# Nanobody substitutions against an Erwiniaceae DUF551 domain-containing protein

Target sequence: MLKSFKWVEVGGDIPSDVLSTAYETGAGRVICAVCEVDEALQGVGFPRLVWAYLDMDYNGMICRNTGQDISQYVVRWLPVDGAA

Starting nanobody, numbered sequentially along the chain: EVQLVESGGGLVQAGGSLRLSCAASGFDFSRDNLYWYRQAPGKEREWVAAILIGFPNSYADSVKGRFTISRDNSKNTVYLQMNSLKPEDTAVYYCNVREIRSPISKDEYWGQGTQVTVSS

Modelled complex:
């Protein structure tokens, strides 16, 4: 039984197969993701899709390039395999 | 109970100005992102302007230089100053507060809207 990851809508439950991809880093337990950000954040120069990670200990989505918490701007996010 | 109430809409000649207000009750939005959207008849709702915590205010290209978003935290109110109005600015204008603190939670509030009509 193989599964591929799908976009996770903000406000929805995180699927258990996505939760199982969480892994330890020096910064804590994370799930790697690609995030679609809202139009307002795009208006100040962000691309529509950004690399990020869900910090499971902090409980927030962190932009990889800037280190900023972008949770308020996420429309949906796509889990990715961070170990590869 | 959270409520957002827009006001300040009306009929105005092209080239005129209006100032919209959105007053919040039951909720302190001083730490939230604040948005204005609009929807013209027969069109999809479109983003207009935002106050972003930690970033500059942001505007859609169609309104840059003409519209200014601001807020007064003491009155729990966000404003949209609309100058140099054009017939294509005719729409119902909505304010929106989005409390997304985590990818798994979503609190979003909309006002009822205020009509803006710009005659040529």
């Amino acid at each position: 039984m193989l599964k591929s990851f799908k976009w996770v809508e903000v406000g929805g439950d995180i699927p258990s197969d996505v939760l199982s991809t969480a892994y330890e880093t020096g910064a804590g337990r994370v799930i790697c993701a690609v995030c679609e950000v809202d139009e307002a954040l795009q208006g100040v120069g962000f691309p529509r899709l950004v690399w990020a990670y869900l910090d499971m200990d902090y409980n927030g989505m962190i932009c990889r390039n800037t280190g900023q918490d972008i949770s308020q701007y996420v429309v949906r996010w796509l889990p990715v395999d961070g170990a590869a | 109970e959270v409520q957002l109430v827009e006001s300040g809409g009306g009929l105005v000649q092209a080239g005129g100005s209006l100032r919209l207000s959105c007053a919040a009750s039951g909720f302190d939005f001083s730490r939230d992102n604040l948005y204005w959207y609009r929807q013209a008849p027969g069109k999809e709702r479109e983003w207009v302007a935002a106050i972003l915590i930690g970033f500059p205010n942001s505007y859609a290209d169609s309104v840059k230089g003409r519209f200014t978003i601001s807020r007064d935290n003491s009155k729990n109110t966000v404003y949209l100053q609309m100058n140099s109005l054009k017939p294509e600015d005719t729409a119902v204008y909505y304010c929106n507060v989005r409390e997304i603190r985590s990818p798994i939670s979503k609190d979003e509030y909309w006002g009822q809207g205020t009509q803006v009509t710009v005659s040529s």

All structures and outcomes here are computed predictions of the binding interface, not measurements.

## CDR3 and the target's loops

The first mutant is I104L, in CDR3, where the binder's isoleucine rests against target I14. Predicted binding is unaffected, and the starting design remains the incumbent, the best design so far. Leucine leaves I14 and only grazes target G11 and N59. Binder N33 also loses its hydrogen bond to target Q72, and binder L52 its contact with target V44, so none of these contacts seems essential.

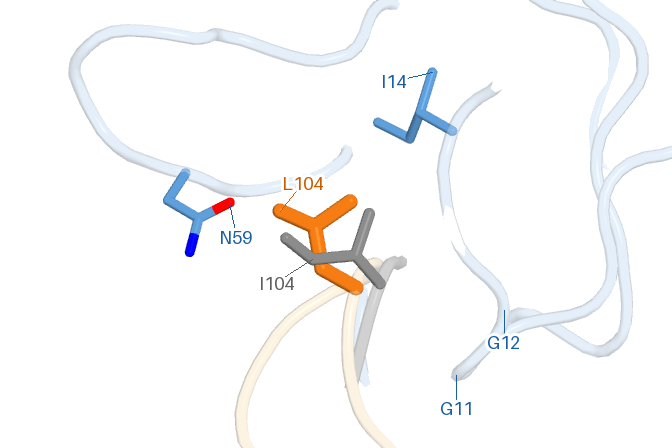
I104L near target G11, G12, I14 and N59, with the old side chain gray, the new one orange and target residues blue. Only one of the repeated predictions is pictured each time, with dashes for its possible hydrogen bonds; a bond that most other predictions lack is treated as absent in the text.

Binder K106 lies against target V10. As for K106R, the binder is predicted to bind about as well as before. Arginine keeps the V10 contact and adds a hydrogen bond to the backbone of target V74. That bond may only repay the cost of taking a charged group away from water.

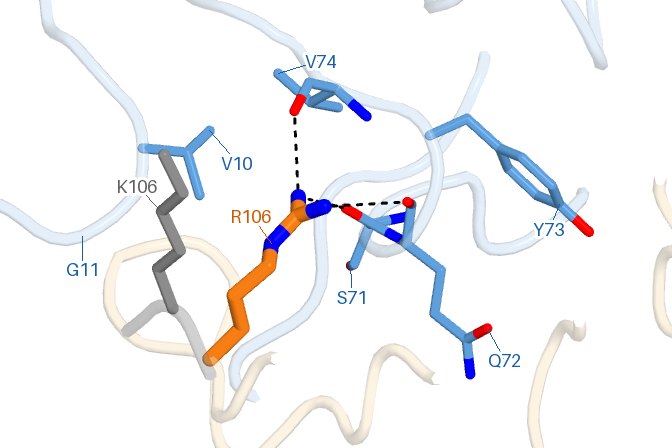
K106R beside target V10, G11 and S71 through V74.

I100Q puts a polar amide in place of an isoleucine that contacts target Q72. The mutant is expected to engage the target as tightly as the incumbent does. Glutamine touches both Q72 and target V10, while binder L52 picks up target L41. Position 100 apparently need not be hydrophobic.

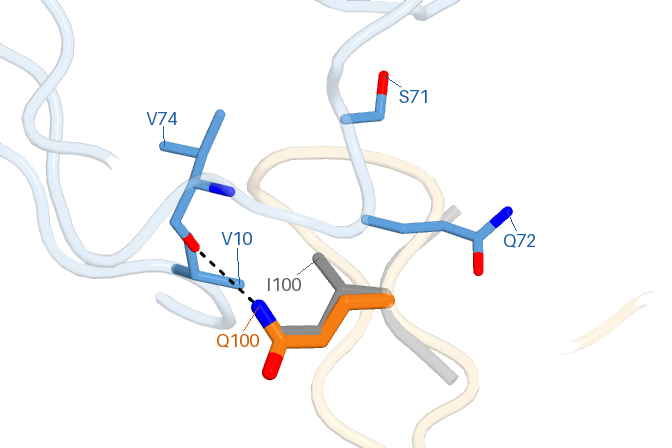
I100Q with target V10, S71, Q72 and V74.

I104V shortens the side chain facing target I14 by one carbon. The modelled interaction keeps the strength of the incumbent. Valine, branched like isoleucine, still reaches I14, so the missing carbon probably contributes little.

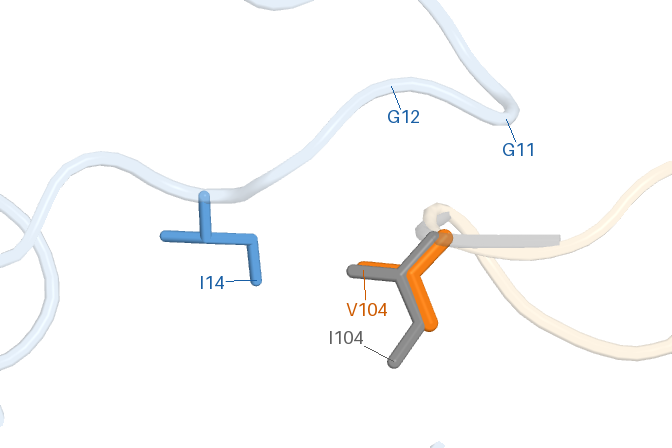
I104V next to target G11, G12 and I14.

Here S102G is examined, at a CDR3 serine that only brushes target N59. Predicted binding is unchanged. Glycine remains just as marginal to N59, and binder L52 slips off target V44. In this background, the serine side chain seems to add little.

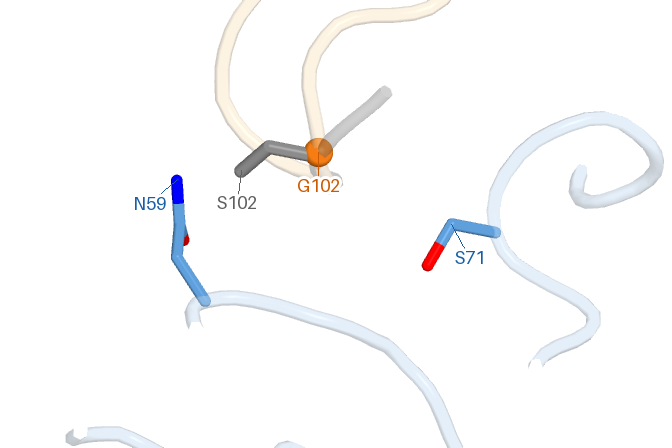
S102G with target N59 and S71.

## Around target A40 and G11

In CDR1, binder Y35 hydrogen-bonds to target D38 and sits against A40. As for Y35F, which removes only the hydroxyl, the binder ends up with weaker predicted binding. The mutant has no reliable pose from which to read contacts. The likely cause is that phenylalanine keeps the ring but cannot donate a hydrogen bond to the D38 carboxylate.

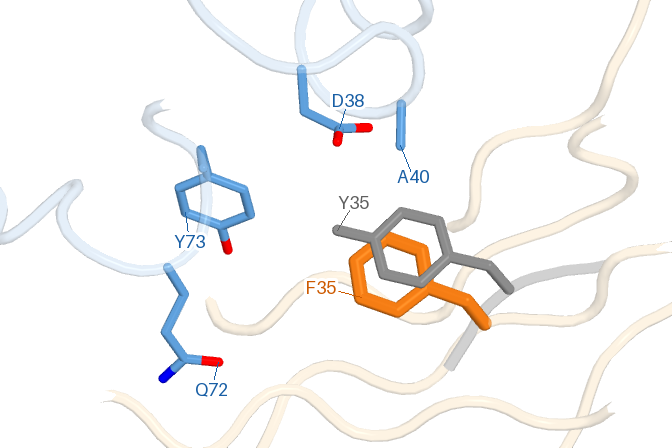
Y35F with target D38, A40, Q72 and Y73.

S105T adds a methyl group to a CDR3 serine that skims target V10 and G11. The binder bearing it is predicted to hold the target about as tightly as the incumbent does. Threonine grazes only G11, and binder L52 loses target V44. The methyl seems to find nothing useful to cover.

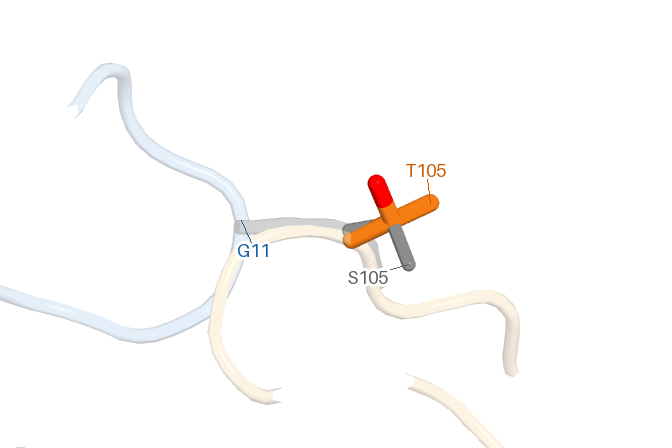
S105T beside target G11.

S58Y lies in CDR2, where the binder's serine nestles against target A40, a helix residue, and hydrogen-bonds to its backbone. The modelled interaction loses a great deal of strength against the incumbent, and the binder cannot be placed with confidence. Tyrosine also has a hydroxyl, but at the far end of a bulky ring, probably too far out to reproduce the serine's bond.

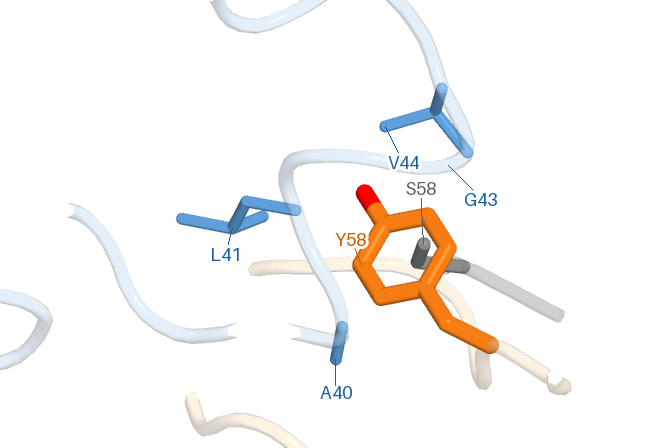
S58Y with target A40, L41, G43 and V44.

Here S58D is examined, placing a short acidic side chain at the same contact with target A40. Predicted binding is greatly diminished, again without a dependable pose. Aspartate is much smaller than tyrosine, but its carboxylate cannot donate a hydrogen bond and may be repelled by target E39. A missing, well-placed donor would explain both results.

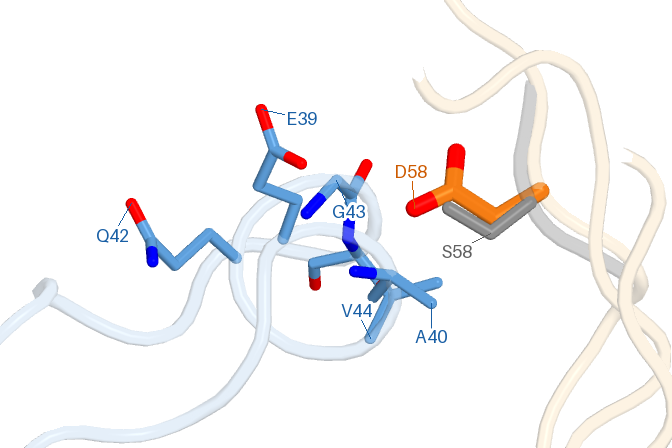
S58D laid onto the earlier design's pose, with target E39, A40, Q42, G43 and V44.

## CDR3 beside target G11 and Q72

Binder S105 makes only glancing contact with target V10 and G11. As for S105A, the binder is expected to bind about as well as before. Alanine stays at the fringe of G11, and binder S102 settles against target N59. The hydroxyl at 105 appears dispensable.

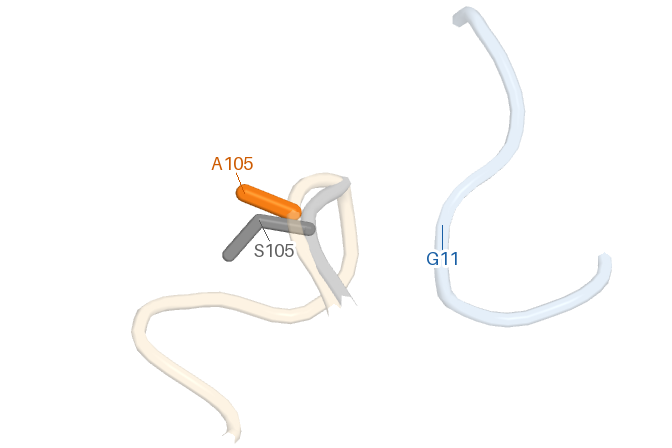
S105A beside target G11.

S105N gives that lightly engaged serine's place near target V10 and G11 to a larger polar residue. In the prediction, this mutant engages the target as tightly as the incumbent does. Asparagine also just skims G11, and binder S102 again meets target N59. With threonine, alanine and asparagine all tolerated, position 105 probably lies at the edge of the interface.

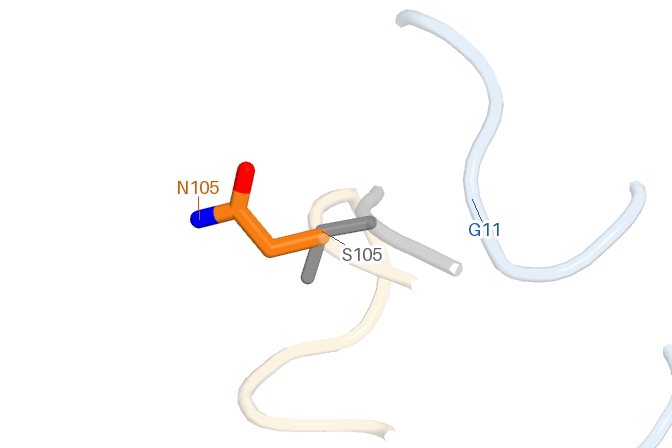
S105N beside target G11.

I100N replaces the isoleucine on target Q72 with a short amide. The computed interaction keeps its strength. Asparagine hardly reaches Q72, which suggests that close packing at this position supplies little of the binding.

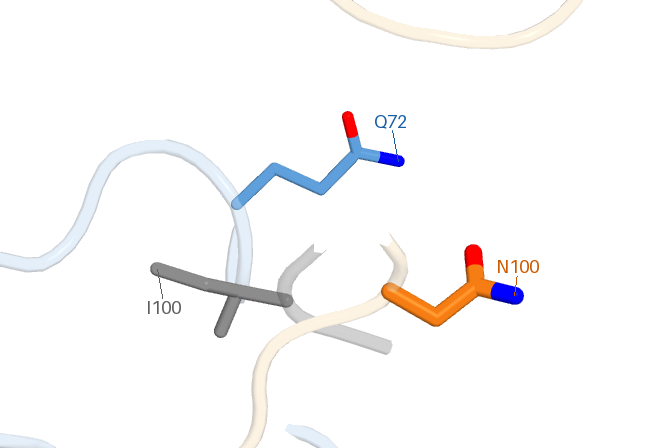
I100N near target Q72, with the old binder laid onto the new pose.

Here R101Y is examined, at a CDR3 arginine with no consistent target contact. Predicted binding is unaffected. Tyrosine finds no lasting partner either, which probably explains the indifference. Elsewhere, binder N33 loses its hydrogen bond to target Q72 and binder Y35 its packing on target A40, at no evident cost.

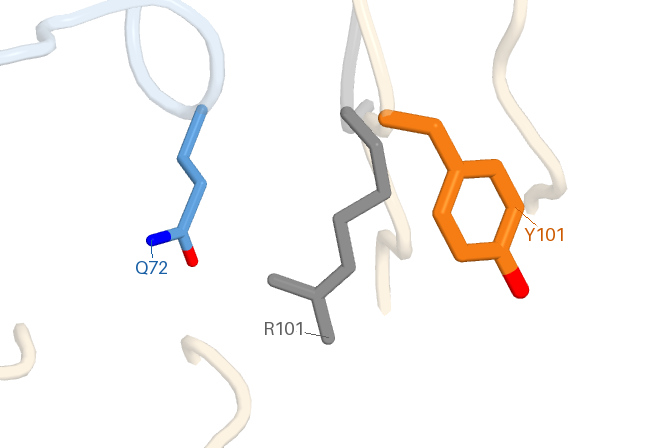
R101Y with target Q72.

## The CDRs around target A40, Q68–Y73 and N59

S58G removes the side chain that touches target A40 and bonds to its backbone. The binder ends up binding far worse in the prediction, with no trustworthy pose. Glycine brings neither bulk nor charge, so crowding and repulsion cannot explain every loss here. Tyrosine, aspartate and glycine most plausibly share the lack of a small hydroxyl positioned for A40.

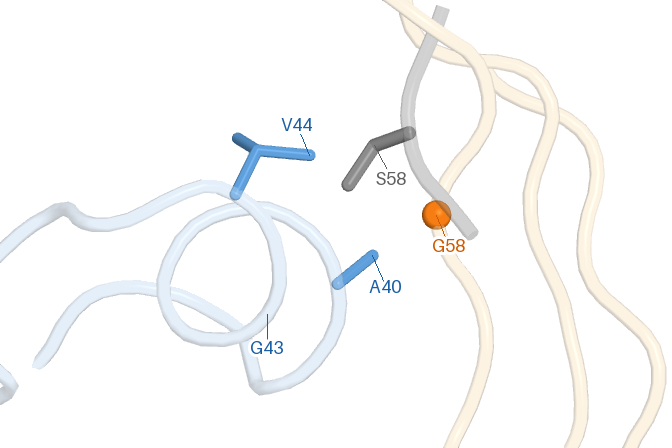
S58G with target A40, G43 and V44.

I100L moves the branch point of the side chain resting on target Q72. The binder bearing it is predicted to engage the target as tightly as the incumbent does. Leucine covers target S71 as well as Q72, and binder K106 gains hydrogen bonds to the backbones of target Q72 and V74. As with K106R, extra contacts along this loop bring no clear benefit.

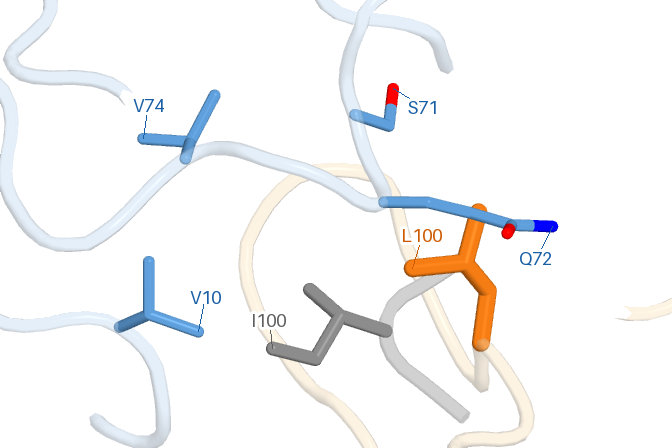
I100L with target V10, S71, Q72 and V74.

N33P changes a CDR1 asparagine that hydrogen-bonds to target Q72 and leans on Y73. The modelled interaction gains greatly in strength, and this mutant becomes the incumbent. Proline gives up the hydrogen bond and packs against both Q72 and Y73. Binder L52 gains target L41, while binder P103 loses target M61. Proline's nonpolar ring may suit the aromatic Y73 better than an amide does, and may stiffen CDR1 in a favorable shape. The surrendered bond already looked expendable in I104L and R101Y.

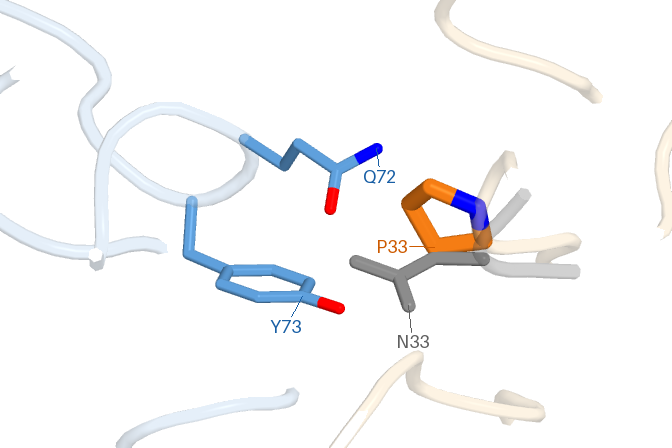
N33P against target Q72 and Y73.

Here G54R is examined on the N33P background, at a CDR2 glycine that just brushes target Q68. Predicted binding is sharply diminished, and no convincing pose emerges. Arginine may not fit, or the loop may need a backbone shape that glycine adopts easily. Either could disturb the binder's neighboring I53 and F55, which both contact target Y73.

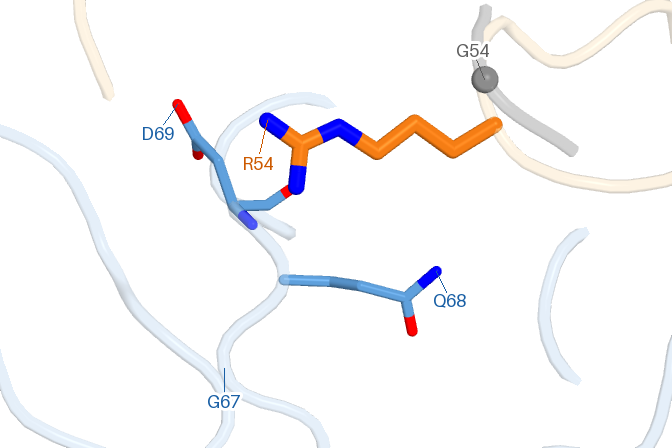
G54R laid onto the earlier design's pose, with target G67, Q68 and D69.

S102G is now added to N33P, where the binder's serine lightly touches target V10 and N59. The binder ends up binding better in the prediction, and the double mutant becomes the incumbent. Glycine makes the same faint contacts, so they do not explain the gain. Its flexibility might help the adjacent P103 and I104 settle. Since S102G was neutral in the starting design, its benefit appears to depend on N33P.

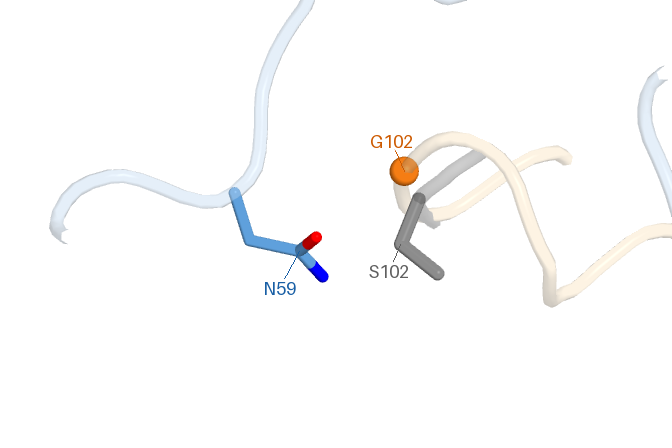
S102G near target N59.

## What the target wants

The best design overall is N33P/S102G, with a confidently modelled interface and far stronger predicted binding than the start.

Its sequence: EVQLVESGGGLVQAGGSLRLSCAASGFDFSRDPLYWYRQAPGKEREWVAAILIGFPNSYADSVKGRFTISRDNSKNTVYLQMNSLKPEDTAVYYCNVREIRGPISKDEYWGQGTQVTVSS

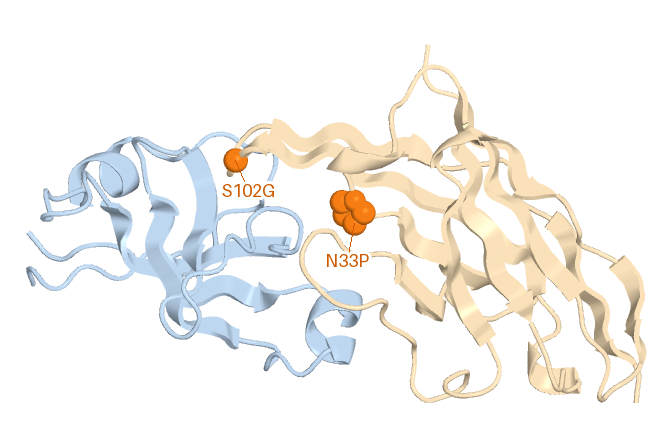
The whole final complex, with the target pale blue, the binder pale orange and side chains that differ from the start as orange spheres.

Around target D38 and A40, the predictions favor precisely placed hydrogen-bond donors: binder Y35 for the D38 carboxylate and the small S58 for the A40 backbone. Binder R98 adds a salt bridge to D38.

Nonpolar rings and chains carry the adjoining surface. Proline is favored at binder position 33, against target Q72 and Y73. Binder W47 covers target E39 and A40, L52 covers A40, L41, V44 and Y73, F55 covers L41, F46, Q68 and Y73, and P56 meets V44. The backbones of binder R31 and I53 hydrogen-bond to target Q72 and Y73, respectively. Of these positions only 33 was varied, so the others' roles, like that of R98, are inferred from the structure.

In CDR3, binder P103 rests on target L54 and W77 and shares a backbone hydrogen bond with G11, while binder I104 lies along target G12 to I14. Glycine is favored at 102 when proline occupies 33. Binder positions 100, 101, 104, 105 and 106 tolerate every substitution tried in the starting design, without clear gain.

The predictions argue against removing the Y35 hydroxyl, replacing S58 with a bulky, acidic or absent side chain, and putting arginine in place of binder G54.